Biochemist: The target is the SACPA operon antiterminator from Bacillota, or possibly one domain of it.

Target sequence: MEECRIIKVLNNNVILVDSECIQYILVGKGIGFGKKSGEIIKDFSGIESKFISLQGLDINASLQFTNNLDPKIAELTKDILKIISEEFSRPLNPNVHVNLIDHIQFTVKRLKSGMILENPFLTETKLLYPKEYAVAEKAVEILSKGLNMHFPDAEIGFITLHICGGLNEKSKKDALENAQLINTILNFVSKKLNITLDPHSFEYKGFVNHLRGVLNRIKNNKILKNNLLTELKKRNIIEYKIAYDVSKIIENVLQISVPEDEIGYITIHIMKLNSIVNC

Starting minibinder: MVKVVFEDEDGDIKVLEVEEDEDGDVILETDDDGDFEILGVISSRFGSFSADIKKESKKRARITLIYVR

Computed backbone of the complex, before any changes:
Amino acid sequence: MEECRIIKVLNNNVILVDSECIQYILVGKGIGFGKKSGEIIKDFSGIESKFISLQGLDINASLQFTNNLDPKIAELTKDILKIISEEFSRPLNPNVHVNLIDHIQFTVKRLKSGMILENPFLTETKLLYPKEYAVAEKAVEILSKGLNMHFPDAEIGFITLHICGGLNEKSKKDALENAQLINTILNFVSKKLNITLDPHSFEYKGFVNHLRGVLNRIKNNKILKNNLLTELKKRNIIEYKIAYDVSKIIENVLQISVPEDEIGYITIHIMKLNSIVNC
Amino acid sequence: MVKVVFEDEDGDIKVLEVEEDEDGDVILETDDDGDFEILGVISSRFGSFSADIKKESKKRARITLIYVR
Repeated sequence: MEECRIIKVLNNNVILVDSECIQYILVGKGIGFGKKSGEIIKDFSGIESKFISLQGLDINASLQFTNNLDPKIAELTKDILKIISEEFSRPLNPNVHVNLIDHIQFTVKRLKSGMILENPFLTETKLLYPKEYAVAEKAVEILSKGLNMHFPDAEIGFITLHICGGLNEKSKKDALENAQLINTILNFVSKKLNITLDPHSFEYKGFVNHLRGVLNRIKNNKILKNNLLTELKKRNIIEYKIAYDVSKIIENVLQISVPEDEIGYITIHIMKLNSIVNC
Repeated sequence: MVKVVFEDEDGDIKVLEVEEDEDGDVILETDDDGDFEILGVISSRFGSFSADIKKESKKRARITLIYVR
């Protein structure tokens, strides 16, 4: 690390610095004691942890974060952030590392107290965000080995949503809403067909992947033409009515119109789900 | 704010946005005389939640959201 200039002393153990036009949070016992803004630091022997301070980071959140920081979790999260950055090759939301470290510290506290959480949207999250989920699996492996702890699969799902938020806070909110929406749709279809859906089946995965495509197309005003819609309605009225209601769930939750041709493709997938069970 | 997705007696799909009360409960009340069925709950709060739904009458349901982080 080149020599750096103190921007702000956050407390006796935490300072914000600028080095080569990059802002860092430096953590070390006593490193801020007797220091002042504008001072040049050339001796880094007391530094225990270093974090990149991204533009737009809330100063109050930074202070709370650093006062409660576990150095081992911070170190492991640094490795995780490197993997995320490599996999997605784009600018991360300035708050992603703060939010991820905070989440991981809270998770470790929960697991040490014996609290094991269910994640009711885990399957949908995995199917909707397979790339982010794969990175979250690597993250959990790093945490499990580094902390000598078992992390239940539910935690992969929570970390997946944080990775989705690496673009911005809206991306994380959208990812959560989509997972909940897909879960609502699957429960509705299961009920209306009077079947139990197998999340591992080809037909289930195909349906969820199709719904992901529907969401992407309607948000981007793209149309997928379906020249068979009239015939599908005529020959498959039960599945068509269910597909129509699925489209209304999407429209009413997202407040985006679903083109009629999409209902036709949803009908085909519902036919596949119903056909497998009733064979 | 919480979105409650439900089906009314006529089979129409509806969504209402409802604020949580001081206890974290969401009260869904409808103007319709007919019964309704809650299909799902969508929350903008980060994290996983479990929803305990108690139907109190034809027009009213109480939804208790238990958030975990």

Structural biologist: Every structure and outcome here is a computed prediction, with no laboratory measurement behind it.

Biochemist: Would the binder bind better or worse after E7D, I42Y, F46K and R69Y?

Structural biologist: Far worse, by prediction. The variant cannot be placed reliably. In the starting design, E7 pairs with target K192, strand residue I42 nestles against target L181 and V253, and loop residue F46 lies on target L161, H162 and K172. The terminal R69 forms a salt bridge with target D102, leans on F106 and hydrogen-bonds through backbone to R110. With all four replaced, blame cannot be assigned.

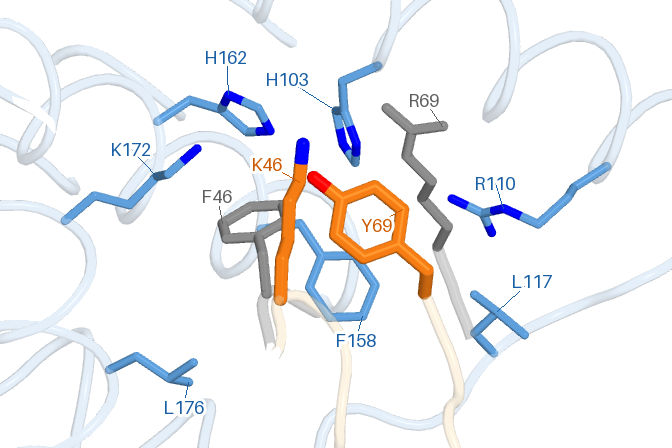
R69Y and F46K overlaid on the earlier pose near target R110, F158 and H162, with old side chains gray, new ones orange and target residues blue. Dashes in these pictures mark polar contacts in a single prediction; the discussion ignores those that don't recur across predictions.

Biochemist: Is G11Y bad news for binding?

Structural biologist: No, it is predicted to be neither good nor bad. G11, on the second strand, only grazes target D245, and the tyrosine only grazes K192. Binder S44 settles against target K173, but the starting design remains the incumbent.

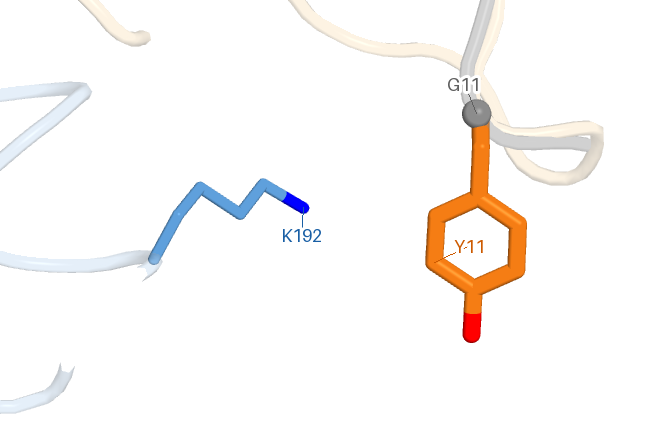
G11Y beside target K192.

Biochemist: Do I42L and R69M together favour binding or disfavour it?

Structural biologist: They strongly disfavour it in the prediction. No dependable pose emerges. Leucine keeps position 42 hydrophobic but changes its branching, while methionine lacks the charge to pair with target D102. Either could matter.

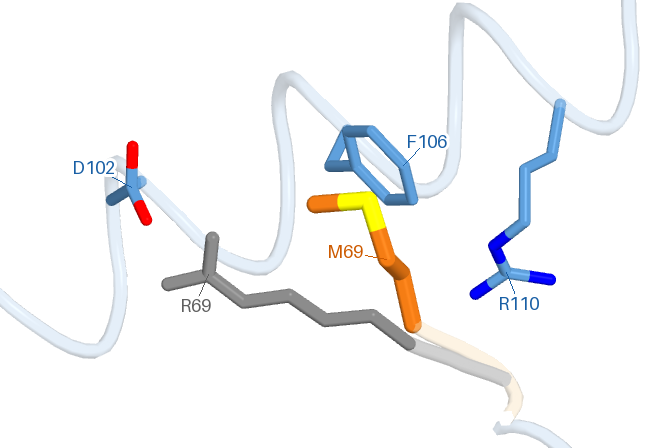
R69M overlaid on the earlier pose near target D102, F106 and R110.

Biochemist: Should F46Y be avoided?

Structural biologist: Not necessarily; it is predicted to be neutral. The ring trades target L161, H162 and K172 for Q55, so this loop may have more than one resting place for an aromatic group. The incumbent keeps phenylalanine.

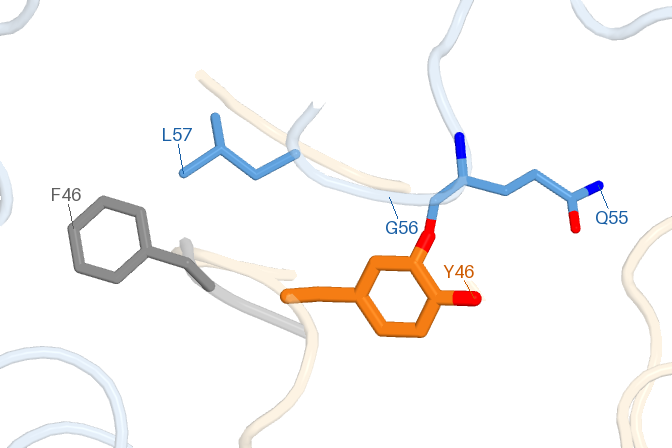
F46Y near target Q55, G56 and L57, with the old binder overlaid on the new pose.

Biochemist: Would binding be better or worse with I13D, V41H, F46E and R69Q?

Structural biologist: Far worse, computationally. There is no trustworthy pose. V41 only brushes target Q180, but I13 lies against target D245, K248 and I249, where aspartate would bring like charges together. F46's ring and R69's charge also go, so several explanations compete.

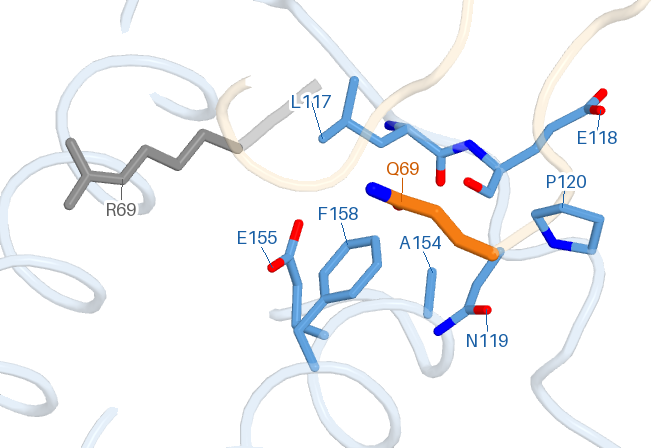
R69Q overlaid on the earlier pose near target L117, E118, P120 and F158.

Biochemist: Is S44T bad news for the binder?

Structural biologist: No, it is good news for predicted binding. In the loop after the fourth strand, serine hardly reaches target K173, whereas threonine rests against both K173 and E177. Its extra methyl group probably fills space along those long side chains. This becomes the incumbent.

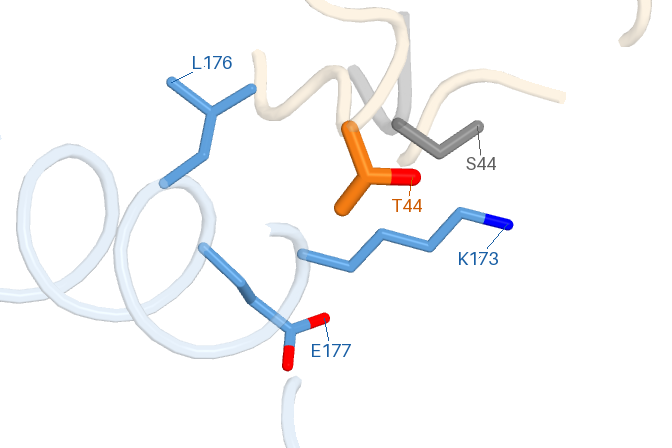
S44T beside target K173, L176 and E177.

Biochemist: Do K3R, V41L, R45Y and R69L favour binding or disfavour it?

Structural biologist: They are predicted to disfavour it heavily. The pose becomes uncertain. V41 and R45 have only glancing contacts to lose, but K3 pairs with target E177 and hydrogen-bonds to the backbone of V253. Arginine keeps that positive charge, whereas leucine at 69 cannot pair with target D102. R69L is a suspect, though not isolated.

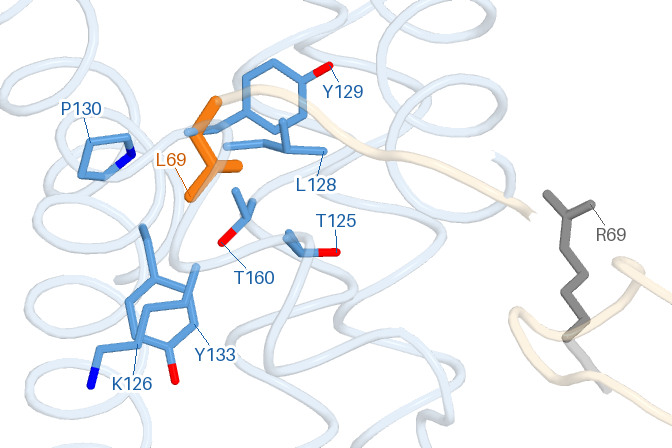
R69L overlaid on the earlier pose near target L128, Y129 and Y133.

Biochemist: Should S43D with A51K be avoided?

Structural biologist: Not necessarily; the pair looks neutral in the model. The binder shifts, but position 43 still hydrogen-bonds to target Q180 through backbone, which may explain the tolerance. Position 51, on the fifth strand, has no lasting target contact either way. Neither edit is kept at this step.

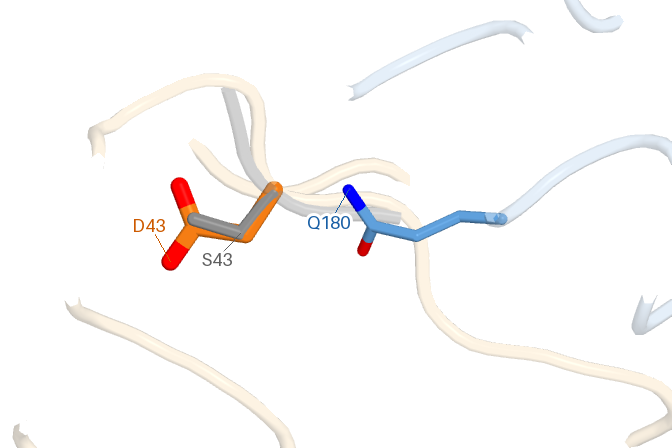
S43D beside target Q180, with the old binder overlaid on the new pose.

Biochemist: Would the binder do better or worse after E37W?

Structural biologist: Worse, the prediction says. On the fourth strand, E37 both lies against target K191 and forms a salt bridge with it. Tryptophan preserves only the packing, suggesting that the charge is what counts. E37 stays.

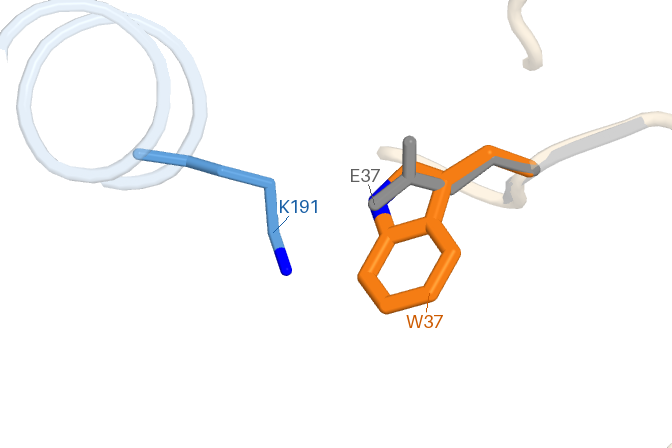
E37W beside target K191, with the old binder overlaid on the new pose.

Biochemist: Are E7F and L39A bad news for binding?

Structural biologist: Yes, very bad news, as modelled. F7, on the first strand, meets target F188 and K192 but forfeits the salt bridge to K192. A39 loses leucine's contact with F188 and just skims T184. The binder shifts, bringing V68 onto target F158 but breaking the backbone hydrogen bonds from I13 to target N252 and from R69 to target R110. Either edit could be responsible.

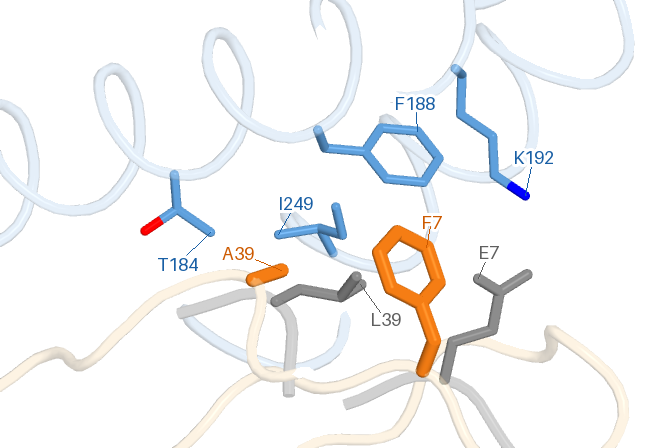
E7F and L39A near target T184, F188, K192 and I249.

Biochemist: Does F46P favour binding or disfavour it?

Structural biologist: It disfavours predicted binding. Proline gives up the contacts with target L161, H162 and K172 and, unlike tyrosine, finds no steady replacement. It probably lacks the reach, and may also constrain the loop. F46 stays.

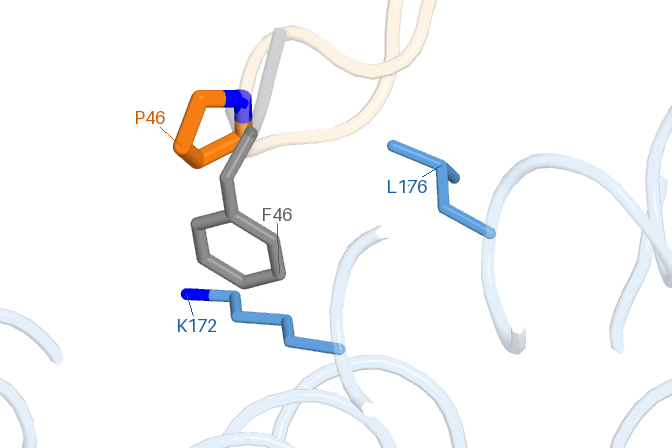
F46P near target K172 and L176, with the old binder overlaid on the new pose.

Biochemist: Should E17S, L39V, S50V and A51K be avoided?

Structural biologist: No, together they boost predicted binding. Valine at 39 holds the contact with target F188, while positions 17, 50 and 51 stay clear of the target before and after. Elsewhere, F46 gains target H103 and F158, and F49 also gains F158, while V5 loses target T184 and E37 no longer lies against K191. The binder may seat better overall, but no single edit earns the credit. All four enter the incumbent.

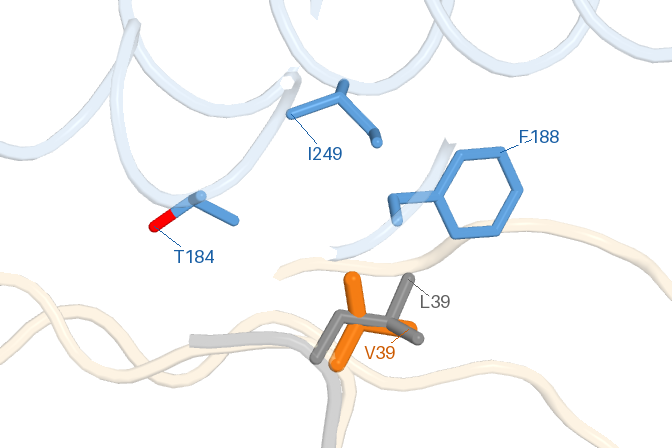
L39V near target T184, F188 and I249.

Biochemist: Would binding be better or worse after S43D and F49Q?

Structural biologist: Better, by prediction. D43 retains the backbone hydrogen bond to target Q180. On the fifth strand, F49's packing against target P120 and F158 gives way to a hydrogen bond from glutamine to the backbone of target E118. An exposed loop backbone plausibly suits an amide partner, although F49Q is not tested alone. Both edits are carried forward.

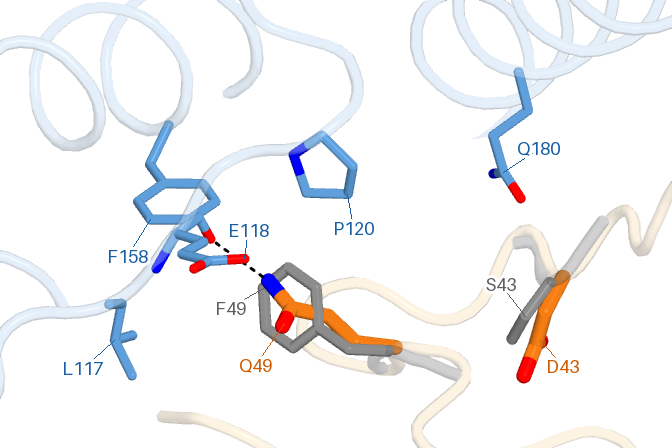
F49Q and S43D with target E118, P120, F158 and Q180.

Biochemist: Is T64R bad news for binding?

Structural biologist: Yes, predicted binding falls. Neither side chain at this sixth-strand position stays in contact with the target, and binder K3 even gains packing against target V253. The contacts do not explain the drop. T64 stays.

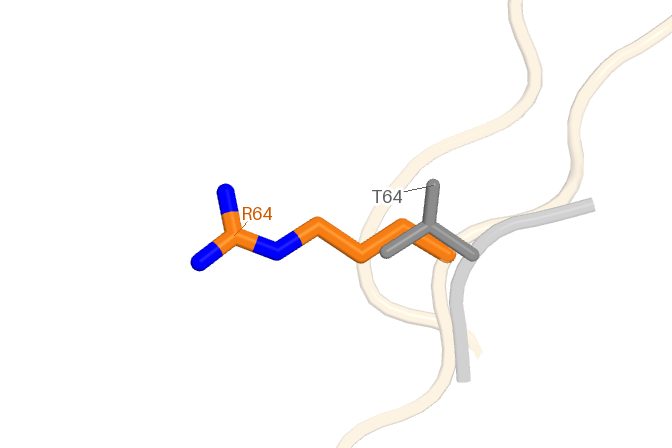
T64R, with no target residue near enough to be drawn.

Biochemist: Do K3L, T44A, F46R and R69Y favour binding or disfavour it?

Structural biologist: They sharply disfavour it in the model. No reliable pose is found. The edits remove the charges that pair with target E177 and D102, trim the threonine beside K173, and put a charge in the ring's place among H103, F158 and L161. Their shares cannot be separated, and the incumbent stands.

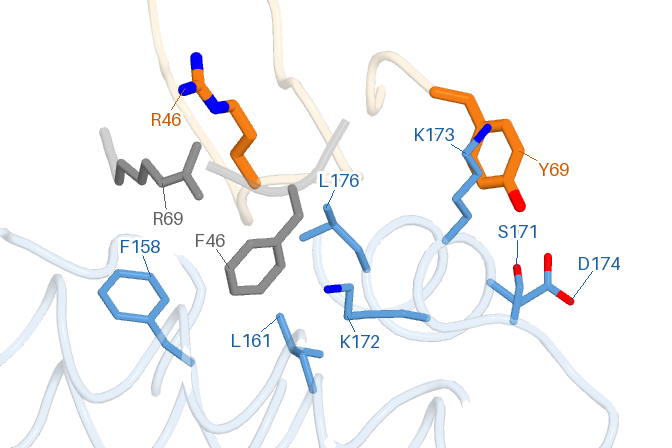
R69Y and F46R overlaid on the earlier pose near target F158, L161 and K172.

Biochemist: Which design is best overall?

Structural biologist: The one carrying E17S, L39V, S43D, S44T, F49Q, S50V and A51K. It is predicted to bind far better than the starting design, with a confidently modelled interface.

Its sequence: MVKVVFEDEDGDIKVLSVEEDEDGDVILETDDDGDFEIVGVIDTRFGSQVKDIKKESKKRARITLIYVR

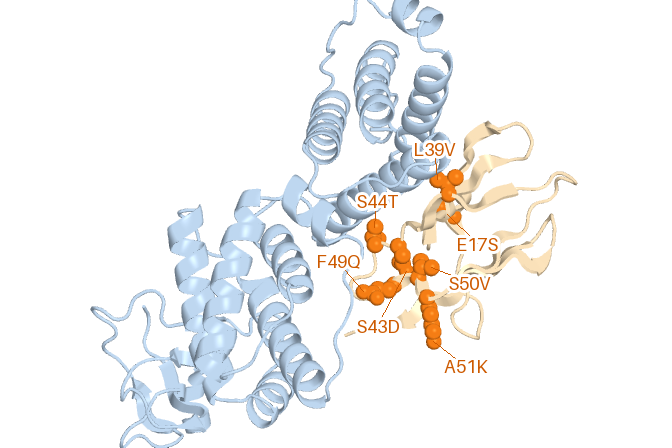
The final complex, with the target pale blue, the binder pale orange and side chains that differ from the start as orange spheres.

Biochemist: What does this target want from a binder?

Structural biologist: The predictions favour aliphatic side chains at binder positions 5, 13, 39 and 42, covering the helical surface around target L181, F188, I249 and V253. Around that patch they favour complementary charges: binder K3 with target E177, E7 with K192, E37 with K191, and R69 with D102. They also favour threonine at 44 against target K173 and E177, and an aromatic ring at 46, where phenylalanine meets target H103, F158, L161 and H162. Glutamine at 49 appears to suit the backbone of target E118, while position 43 accepts serine or aspartate.

They argue against proline at 46, tryptophan at 37, arginine at 64, and E7F combined with L39A. Replacing R69 also looks risky: every variant without it loses a reliable pose, although each carries other edits too.